# Reading a Greasy Helix and a Glycine Loop: A Nanobody on VapC

A binder for this surface has to satisfy two kinds of chemistry at once. Part of the site is a pair of helical stretches that expose phenylalanine and leucine side chains, which favor apolar partners. Around them sit charged lysine, arginine and glutamate side chains, and beside them runs a loop containing glycine and proline. That loop offers little side chain to hold, so its exposed backbone matters. A good binder must cover the grease without stranding charges or polar groups.

The target is ribonuclease VapC from bacteria, the toxin half of a toxin–antitoxin pair. The binder is a nanobody, a single antibody domain that makes contact mainly through three loops, CDR1, CDR2 and CDR3. Residues are numbered sequentially along each chain as shown.

Target, VapC: MSEILVDTCVWIDFFAGRPLPRLEEALQEGRVRLSPVVAAELLSGARTGAEQKKLRAFLLELETPEFGIGHWFEVGALRQKLMKRGLQVSTPDAHVAQAALDGGGSLYSFDKIFQKMAAWIPLKIIV

Starting nanobody: QVQLQESGGGLVQAGGSLRLSCAASGYSVDDMNVGWYRQAPGKEREFVAAINFLGNINYADSVKGRFTISRDNAKNTVYLQMNSLKPEDTAVYYCAALRLGRGSKLYWGQGTQVTVSS

The predicted pose of the binder on its target:
């Protein structure tokens, strides 16, 4: 069973009520991985304390890989590599890409930037 | 264990209305993503409407403005009010609930037939 890192935009659609069968299947199979950066972005978008409480409770049930300083050095190196190829990538996006690579390379995201990154790194983008 | 029981289907003339009910037991509808799906003969199951654990609602484009999903937490029931029904709405309608938390689990009801005659 391959792990899937799920990006903020996918979570936003899911929490807005959009049916996402591939996400639902991954959740049932325990394959979903949550980035702390994605979790922070999701919580900052909560409209009420009640909504934040429900979001926090759900996100705590997900597996979150550990990220020490070495990961962030790799994120910086990845950003530099991609910039040399003419690709401007934010630190959050580079982190998401690197986290996906560390977990087997599968990333669920609607953001086209990751398709562009996949030309240079072995990402498998699920849409 | 969550159990879902649909009711309210039947035969109706085009332009008519039906209200489907999905009564849940074993877990609160307020803490699940609950939705309606439909499957016409020879077609794949398709999304109709959902209300999630945060209270957000989404509709398929084909039913927007005609169908309304709602939730009654006291009765632990989710409703689908279907107005201005068309023959193309004819299908078996399924309630589905995604229980969120420790090992998310998807539950399905048995389905209820909706037939819209012209």
């Amino acid at each position: 069973m391959s792990e899937i890192l799920v990006d903020t935009c996918v979570w936003i659609d899911f929490f807005a009520g959009r049916p996402l069968p591939r996400l639902e299947e991954a959740l049932q199979e325990g394959r979903v991985r949550l980035s702390p950066v994605v979790a922070a972005e999701l919580l900052s978008g909560a409209r009420t304390g009640a909504e934040q409480k429900k979001l926090r409770a759900f996100l705590l049930e997900l597996e979150t890989p550990e990220f020490g300083i070495g990961h962030w050095f790799e994120v910086g190196a990845l950003r530099q590599k991609l910039m040399k190829r003419g690709l401007q990538v934010s630190t959050p996006d580079a982190h998401v890409a690197q986290a996906a690579l560390d977990g087997g390379g599968s990333l669920y995201s609607f953001d086209k930037i990751f398709q562009k990154m996949a030309a240079w790194i072995p990402l498998k983008i699920i849409v | 264990q969550v159990q879902l029981q649909e009711s309210g289907g039947g035969l109706v003339q085009a332009g008519g209305s039906l209200r489907l009910s999905c009564a849940a037991s074993g877990y609160s509808v307020d803490d699940m993503n609950v939705g309606w799906y439909r499957q016409a003969p020879g077609k794949e199951r398709e999304f109709v409407a959902a209300i999630n654990f945060l209270g957000n609602i989404n509709y398929a484009d084909s039913v927007k403005g005609r169908f309304t999903i709602s939730r009654d937490n006291a009765k632990n029931t989710v409703y689908l009010q279907m107005n201005s029904l068309k023959p193309e709405d004819t299908a078996v309608y399924y309630c589905a609930a995604l229980r969120l938390g420790r090992g998310s689990k998807l539950y399905w009801g048995q389905g209820t037939q909706v037939t819209v005659s012209s």

Every structure and every effect described here is computed; nothing has been tested at the bench, so these are predictions from models.

In the starting model, binder CDR2 lies over target Phe15, Lys54 and the Gly17 loop, while CDR3 reaches Phe14, Leu27 and Phe58. Binder Asp30 and Asp31, in CDR1, both form salt bridges with target Lys54.

## CDR3 and CDR2 across the helices

The first variant combines L100I and S104Q, both in CDR3. In the starting design, Leu100 packs against target Phe58 and Ser104 rests on target Leu27. The pair is strongly disfavored by the calculation, and the model no longer settles on a dependable placement, so there are no new contacts to interpret. One possible reason is that glutamine puts a longer, polar side chain beside apolar Leu27, but the two substitutions cannot be separated. The starting design remains the current lead.

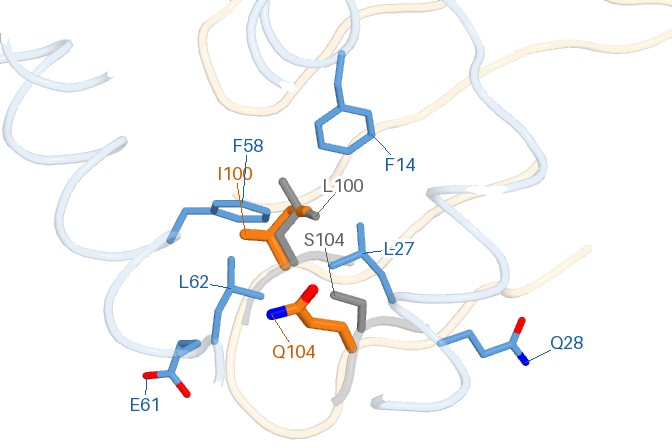
Close-up of S104Q and L100I near target Leu27, Gln28 and Phe58, with the old side chains in gray, the new ones in orange and the target's residues in blue. These views use one predicted model apiece and draw its polar contacts as dashes; the description keeps to bonds found in a majority of the models.

The next variant carries N56V in CDR2 and L106E in CDR3. The Asn56 side chain hydrogen-bonds to the backbone of target Phe15 and touches Ala16, while Leu106 uses its own backbone to hydrogen-bond with target Gln28. Together the substitutions are predicted to impair binding severely, again with no reliable arrangement at the interface. Valine's side chain cannot form a hydrogen bond, which may contribute, though the glutamate could equally be at fault. The lead is unchanged.

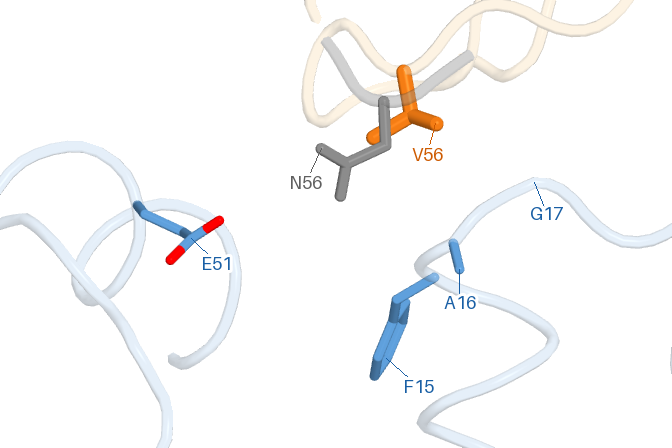
Close-up of N56V beside target Phe15, Ala16, Gly17 and Glu51.

Two leucines are then shortened together: L54V in CDR2 and L98A in CDR3. Leu54 packs among target Phe15, Glu51, Lys54 and Leu55; Leu98 covers Phe14 and Glu24. The calculation disfavors this variant by a wide margin, and the modelled interface is too uncertain to read. Both replacements are smaller, so lost apolar contact is a plausible cause, without showing which leucine matters more. The lead stays as it was.

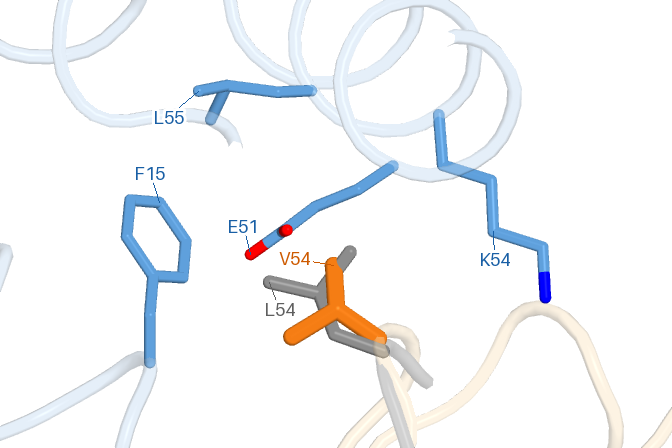
Close-up of L54V among target Phe15, Glu51, Lys54 and Leu55.

## Around Leu27 and the glycine loop

S104T is a single substitution in CDR3, at the serine that rests on target Leu27. It is strongly favored by the calculation. Thr104 still packs on Leu27 and now also touches target Gln28. Threonine adds a methyl group to serine, and this less polar surface probably suits the leucine better. S104T is carried forward, making this variant the current lead.

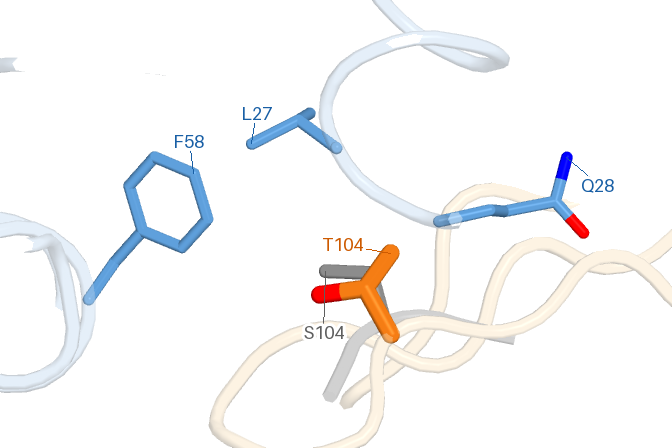
Close-up of S104T near target Leu27, Gln28 and Phe58.

On that background, the next variant pairs N58S in CDR2 with L98V in CDR3. Asn58 lies against target Gly17 and Arg18, and Leu98 against Phe14 and Glu24. Predicted binding falls far below that of the lead, and the model gives no trustworthy contacts for either new residue. Both side chains have become smaller, which may leave the surface less well covered, but their effects remain entangled. Neither is kept.

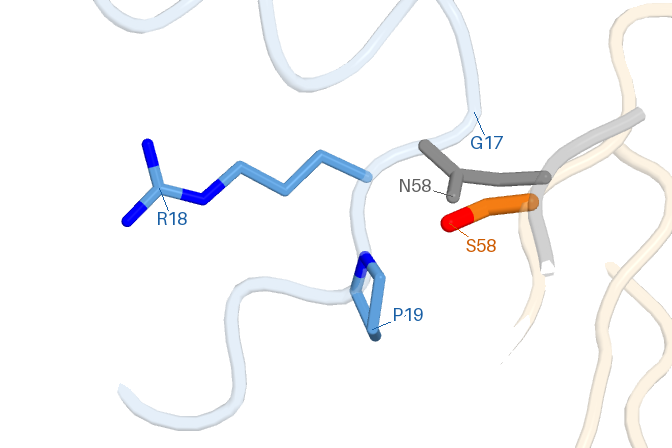
Close-up of N58S near target Gly17, Arg18 and Pro19.

N52Y in CDR2 comes with R102S in CDR3. The Asn52 side chain hydrogen-bonds to the backbone of target Phe15; Arg102 packs on target Glu61 and also hydrogen-bonds to it through its own backbone. The calculation strongly disfavors the combination. Tyr52 shifts to the backbone and surface of Gly17, giving up the Phe15 bond, while Ser102 keeps the backbone bond to Glu61 without the packing. The salt bridge between binder Asp31 and target Lys54 also disappears. The bulk of tyrosine may explain the shift at position 52, but the share of each substitution is unknown. The lead is retained.

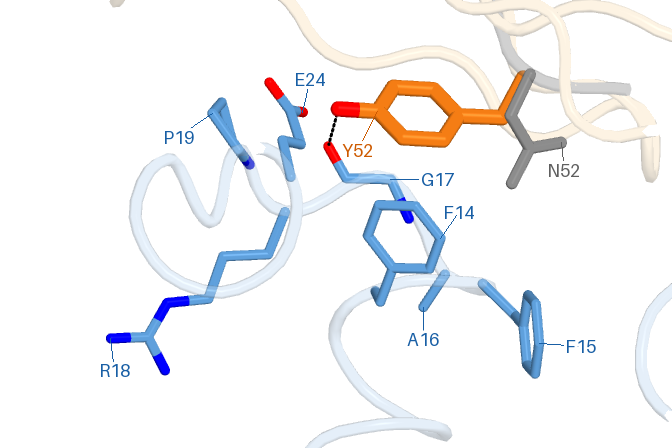
Close-up of N52Y facing target Phe14, Phe15, Ala16 and Gly17.

## The Gln28 edge and the Phe15 pocket

K105R is another CDR3 substitution, at a lysine that makes only slight contact with target Gln28. The calculation finds little to choose between this variant and the lead. Arg105 has the same light contact, and the positive charge is preserved, which probably accounts for the small effect. Nearby, Gly103 gains a backbone hydrogen bond to target Glu61 while Arg102 loses its packing there. Lysine stays in the lead.

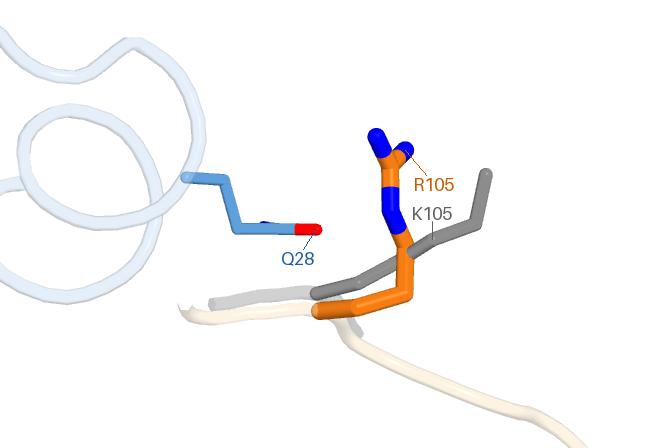
Close-up of K105R beside target Gln28.

L54H tests the central CDR2 leucine alone. In the current lead, Leu54 packs on target Phe15, Glu51 and Lys54. The substitution is predicted to impair binding greatly, and histidine has no dependable position in the model. A likely reason is that histidine is more polar than leucine and a poorer match for an apolar contact centered on Phe15. Leu54 remains.

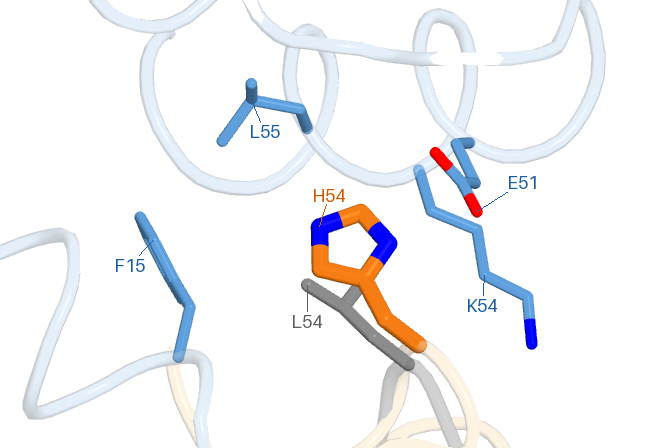
Close-up of L54H among target Phe15, Glu51, Lys54 and Leu55.

T104A returns to the residue that touches target Leu27 and Gln28, replacing threonine with alanine. Predicted binding is essentially level with the lead. Ala104 keeps Leu27 but not Gln28, while binder Leu98 picks up a contact with Gln28. The hydroxyl therefore seems dispensable here; a small side chain with an exposed methyl group may be enough. Threonine is kept.

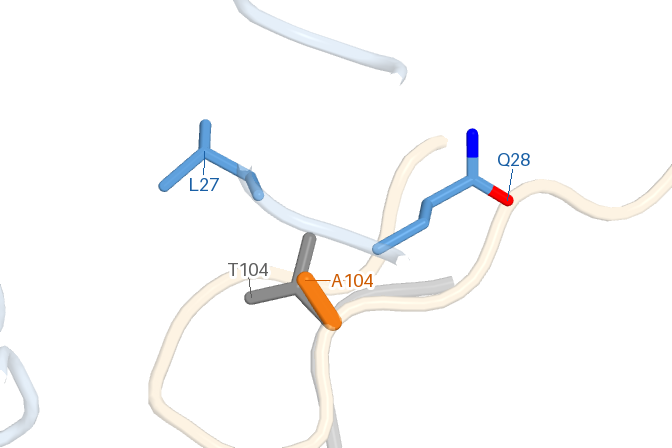
Close-up of T104A near target Leu27 and Gln28.

F53W and N56Y enlarge two CDR2 side chains together. Phe53 packs on target Phe15, Lys54 and Phe58, with a backbone hydrogen bond to Lys54; the Asn56 side chain bonds to the backbone of Phe15 and touches Ala16. The variant is plainly disfavored by the calculation. Yet Trp53 keeps all of Phe53's contacts and adds Phe14, while Tyr56 touches Ala16 and Glu51 and hydrogen-bonds to Glu51. What goes missing is position 56's bond to the Phe15 backbone, a possible cost that the new contacts do not repay. The two effects are not isolated, and the lead stands.

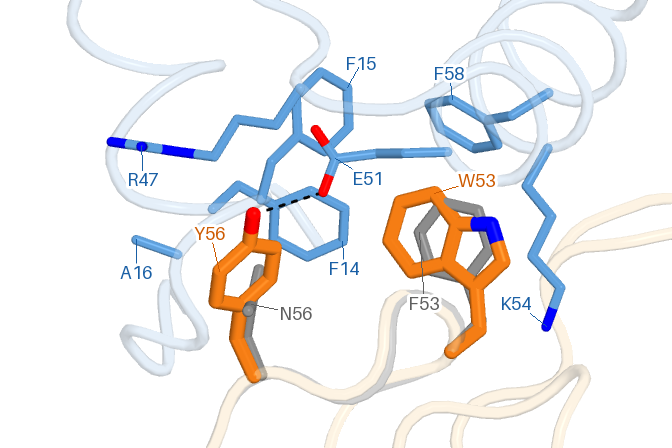
Close-up of F53W and N56Y near target Phe15, Ala16, Glu51, Lys54 and Phe58.

## Loop shape, charge and the Phe15 backbone

N58H joins L100P in the next variant. Asn58 touches target Gly17 and Arg18; Leu100 packs on Phe58. The outcome is a large predicted loss of binding, with neither new residue confidently placed. Proline restricts the backbone, so it may disturb the CDR3 loop, but histidine's part cannot be excluded. Neither substitution is adopted.

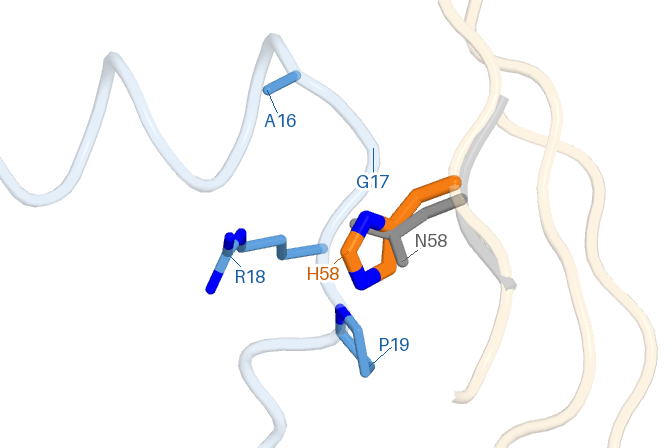
Close-up of N58H near target Ala16, Gly17, Arg18 and Pro19.

D30Y in CDR1 is combined with T104S in CDR3. Asp30 makes a backbone hydrogen bond to target Lys54, and Thr104 touches Leu27 and Gln28. The calculation strongly disfavors the pair. Tyr30 keeps the backbone bond but brings no negative charge to the lysine; Ser104 keeps Leu27 and loses Gln28. Serine at 104 simply reverses the earlier S104T step, so that change alone could explain a large drop, leaving the effect of tyrosine at 30 unresolved. The lead is unchanged.

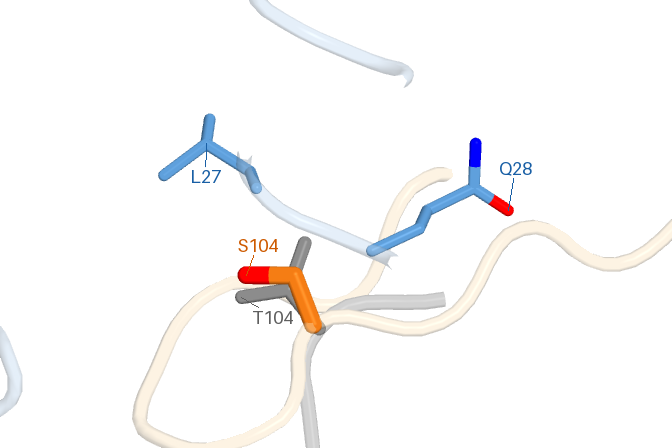
Close-up of T104S beside target Leu27 and Gln28.

N52T and I57T place two threonines in CDR2. Asn52 hydrogen-bonds through its side chain to the backbone of target Phe15, while Ile57 only grazes Ala16. Together they are predicted to improve binding by a large margin. Thr52 keeps the bond to Phe15's backbone and also packs on that residue; Thr57 still makes only light contact with Ala16. Threonine's mix of hydroxyl and methyl groups suits this double role, though the gain cannot be assigned to position 52 alone. Elsewhere, Asn58 gains a side-chain bond to Gly17's backbone and Ala50 packs on Gly17, while the Asp31 salt bridge is lost and binder Arg71 sits close to the like-charged Lys54. Both substitutions are carried forward with Thr104 in the new current lead.

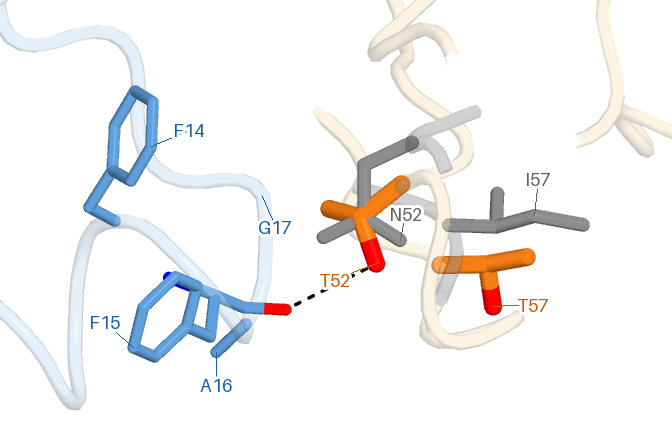
Close-up of N52T and I57T near target Phe14, Phe15, Ala16 and Gly17.

T52G now removes the side chain that bonds to and packs on Phe15. This single substitution is strongly disfavored by the calculation. Gly52 has only faint contacts with Phe15, Ala16 and Gly17. New hydrogen bonds appear elsewhere, including one from Asn33 to the backbone of Phe14, but they do not rescue the prediction. Losing both functions of the threonine side chain is the likeliest reason. Thr52 stays.

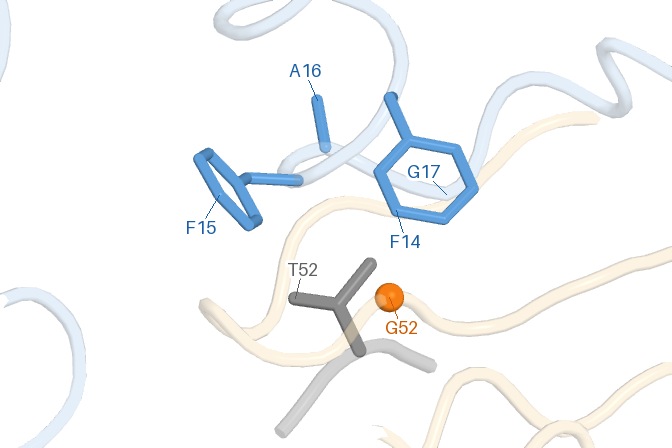
Close-up of T52G near target Phe14, Phe15, Ala16 and Gly17.

## Lys54 and the outer loop

D31T in CDR1 is paired with L54R in CDR2. Asp31 lies only lightly against target Lys54 in this lead; Leu54 packs on Phe15, Glu51 and Lys54. The variant is predicted to bind far less well, and its interface cannot be placed with confidence. Removing an acid and adding a positive charge near Lys54 could create repulsion, although the two substitutions are not separated. The lead holds.

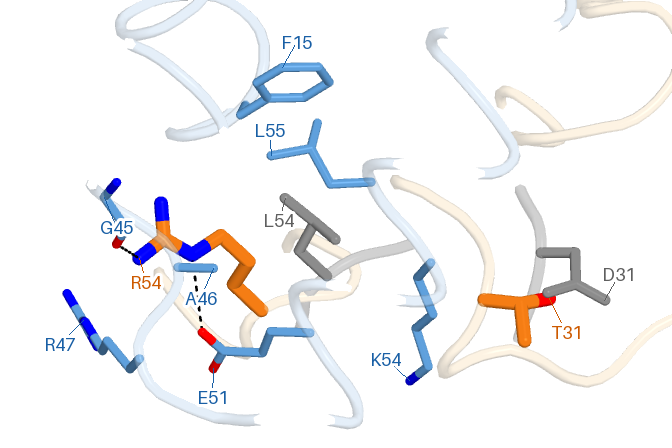
Close-up of L54R and D31T near target Phe15, Arg47, Glu51 and Lys54.

N58Y appears with R102N. Asn58 hydrogen-bonds through its side chain to the backbone of target Gly17 and packs there; Arg102 makes a backbone hydrogen bond to Glu61. The calculation rates this variant about equal to the lead. Tyr58 gives up the hydrogen bond but spreads over Gly17, Arg18 and Pro19, and Asn102 preserves the backbone bond. Wider aromatic contact may offset the lost bond. The lead is not replaced.

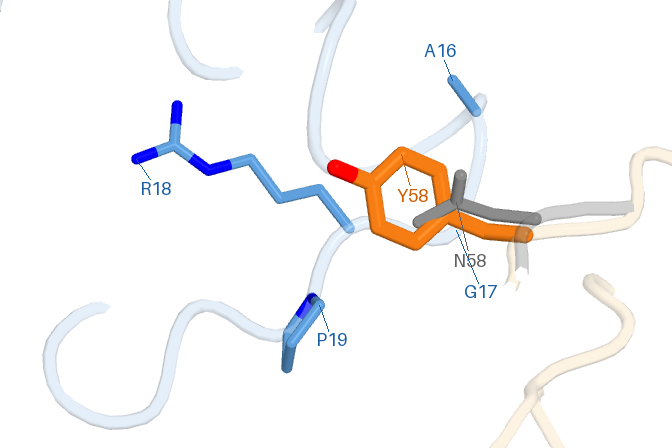
Close-up of N58Y near target Ala16, Gly17, Arg18 and Pro19.

N58W tries a larger aromatic at the same position, by itself. It too leaves predicted binding about where it was. Trp58 packs on target Ala16, Gly17 and Arg18, without asparagine's hydrogen bond, and Ala50 loses its contact with Gly17. The same trade of polar contact for aromatic surface is a reasonable explanation. Asn58 is retained.

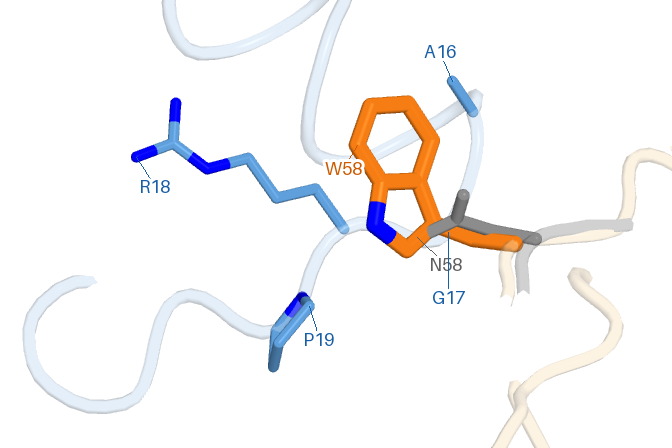
Close-up of N58W near target Ala16, Gly17, Arg18 and Pro19.

## The finished interface

The best design overall carries S104T, N52T and I57T, and its predicted binding is far better than that of the starting nanobody.

Final nanobody: QVQLQESGGGLVQAGGSLRLSCAASGYSVDDMNVGWYRQAPGKEREFVAAITFLGNTNYADSVKGRFTISRDNAKNTVYLQMNSLKPEDTAVYYCAALRLGRGTKLYWGQGTQVTVSS

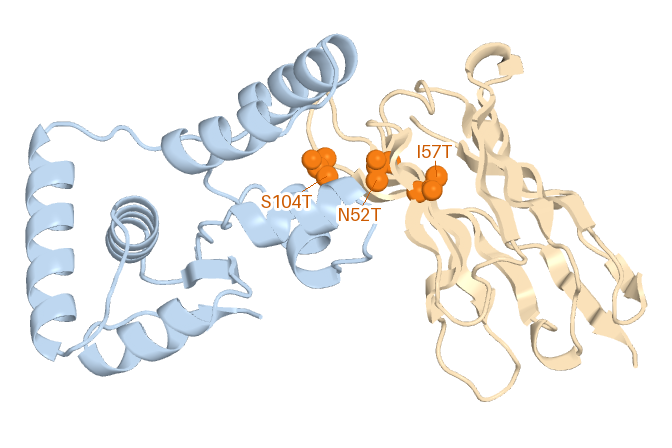
The whole final complex, with the target in pale blue, the binder in pale orange and the side chains that differ from the start shown as orange spheres.

## What this target wants from a binder

The predictions favor a CDR2 that pairs apolar contact with hydrogen bonds to exposed backbone. At binder position 52, threonine serves both needs at target Phe15, and glycine is a poor substitute. Position 54 favors leucine: histidine fails alone, while valine and arginine fail only in combinations. Asn56 is worth keeping for its bond to the Phe15 backbone, though its replacements were never tested alone.

Position 58 is more flexible. Asparagine can bond to the Gly17 backbone, while tryptophan, and tyrosine alongside R102N, do about as well by covering the loop. Serine and histidine there appear only in failed pairs, so their own effects remain open.

In CDR3, position 104 favors threonine or alanine over serine beside Leu27. Leu98 and Leu100 supply apolar contact with Phe14 and Phe58; changes to them accompany large losses, but never in isolation. Position 105 accepts either lysine or arginine.

Near target Lys54, keeping the acids at binder positions 30 and 31 is sensible on charge grounds, though not proven by these variants. The predictions advise against polar replacements at Leu54 and against removing the side chain at 52; extra positive charge near Lys54 is also best avoided, with less certainty.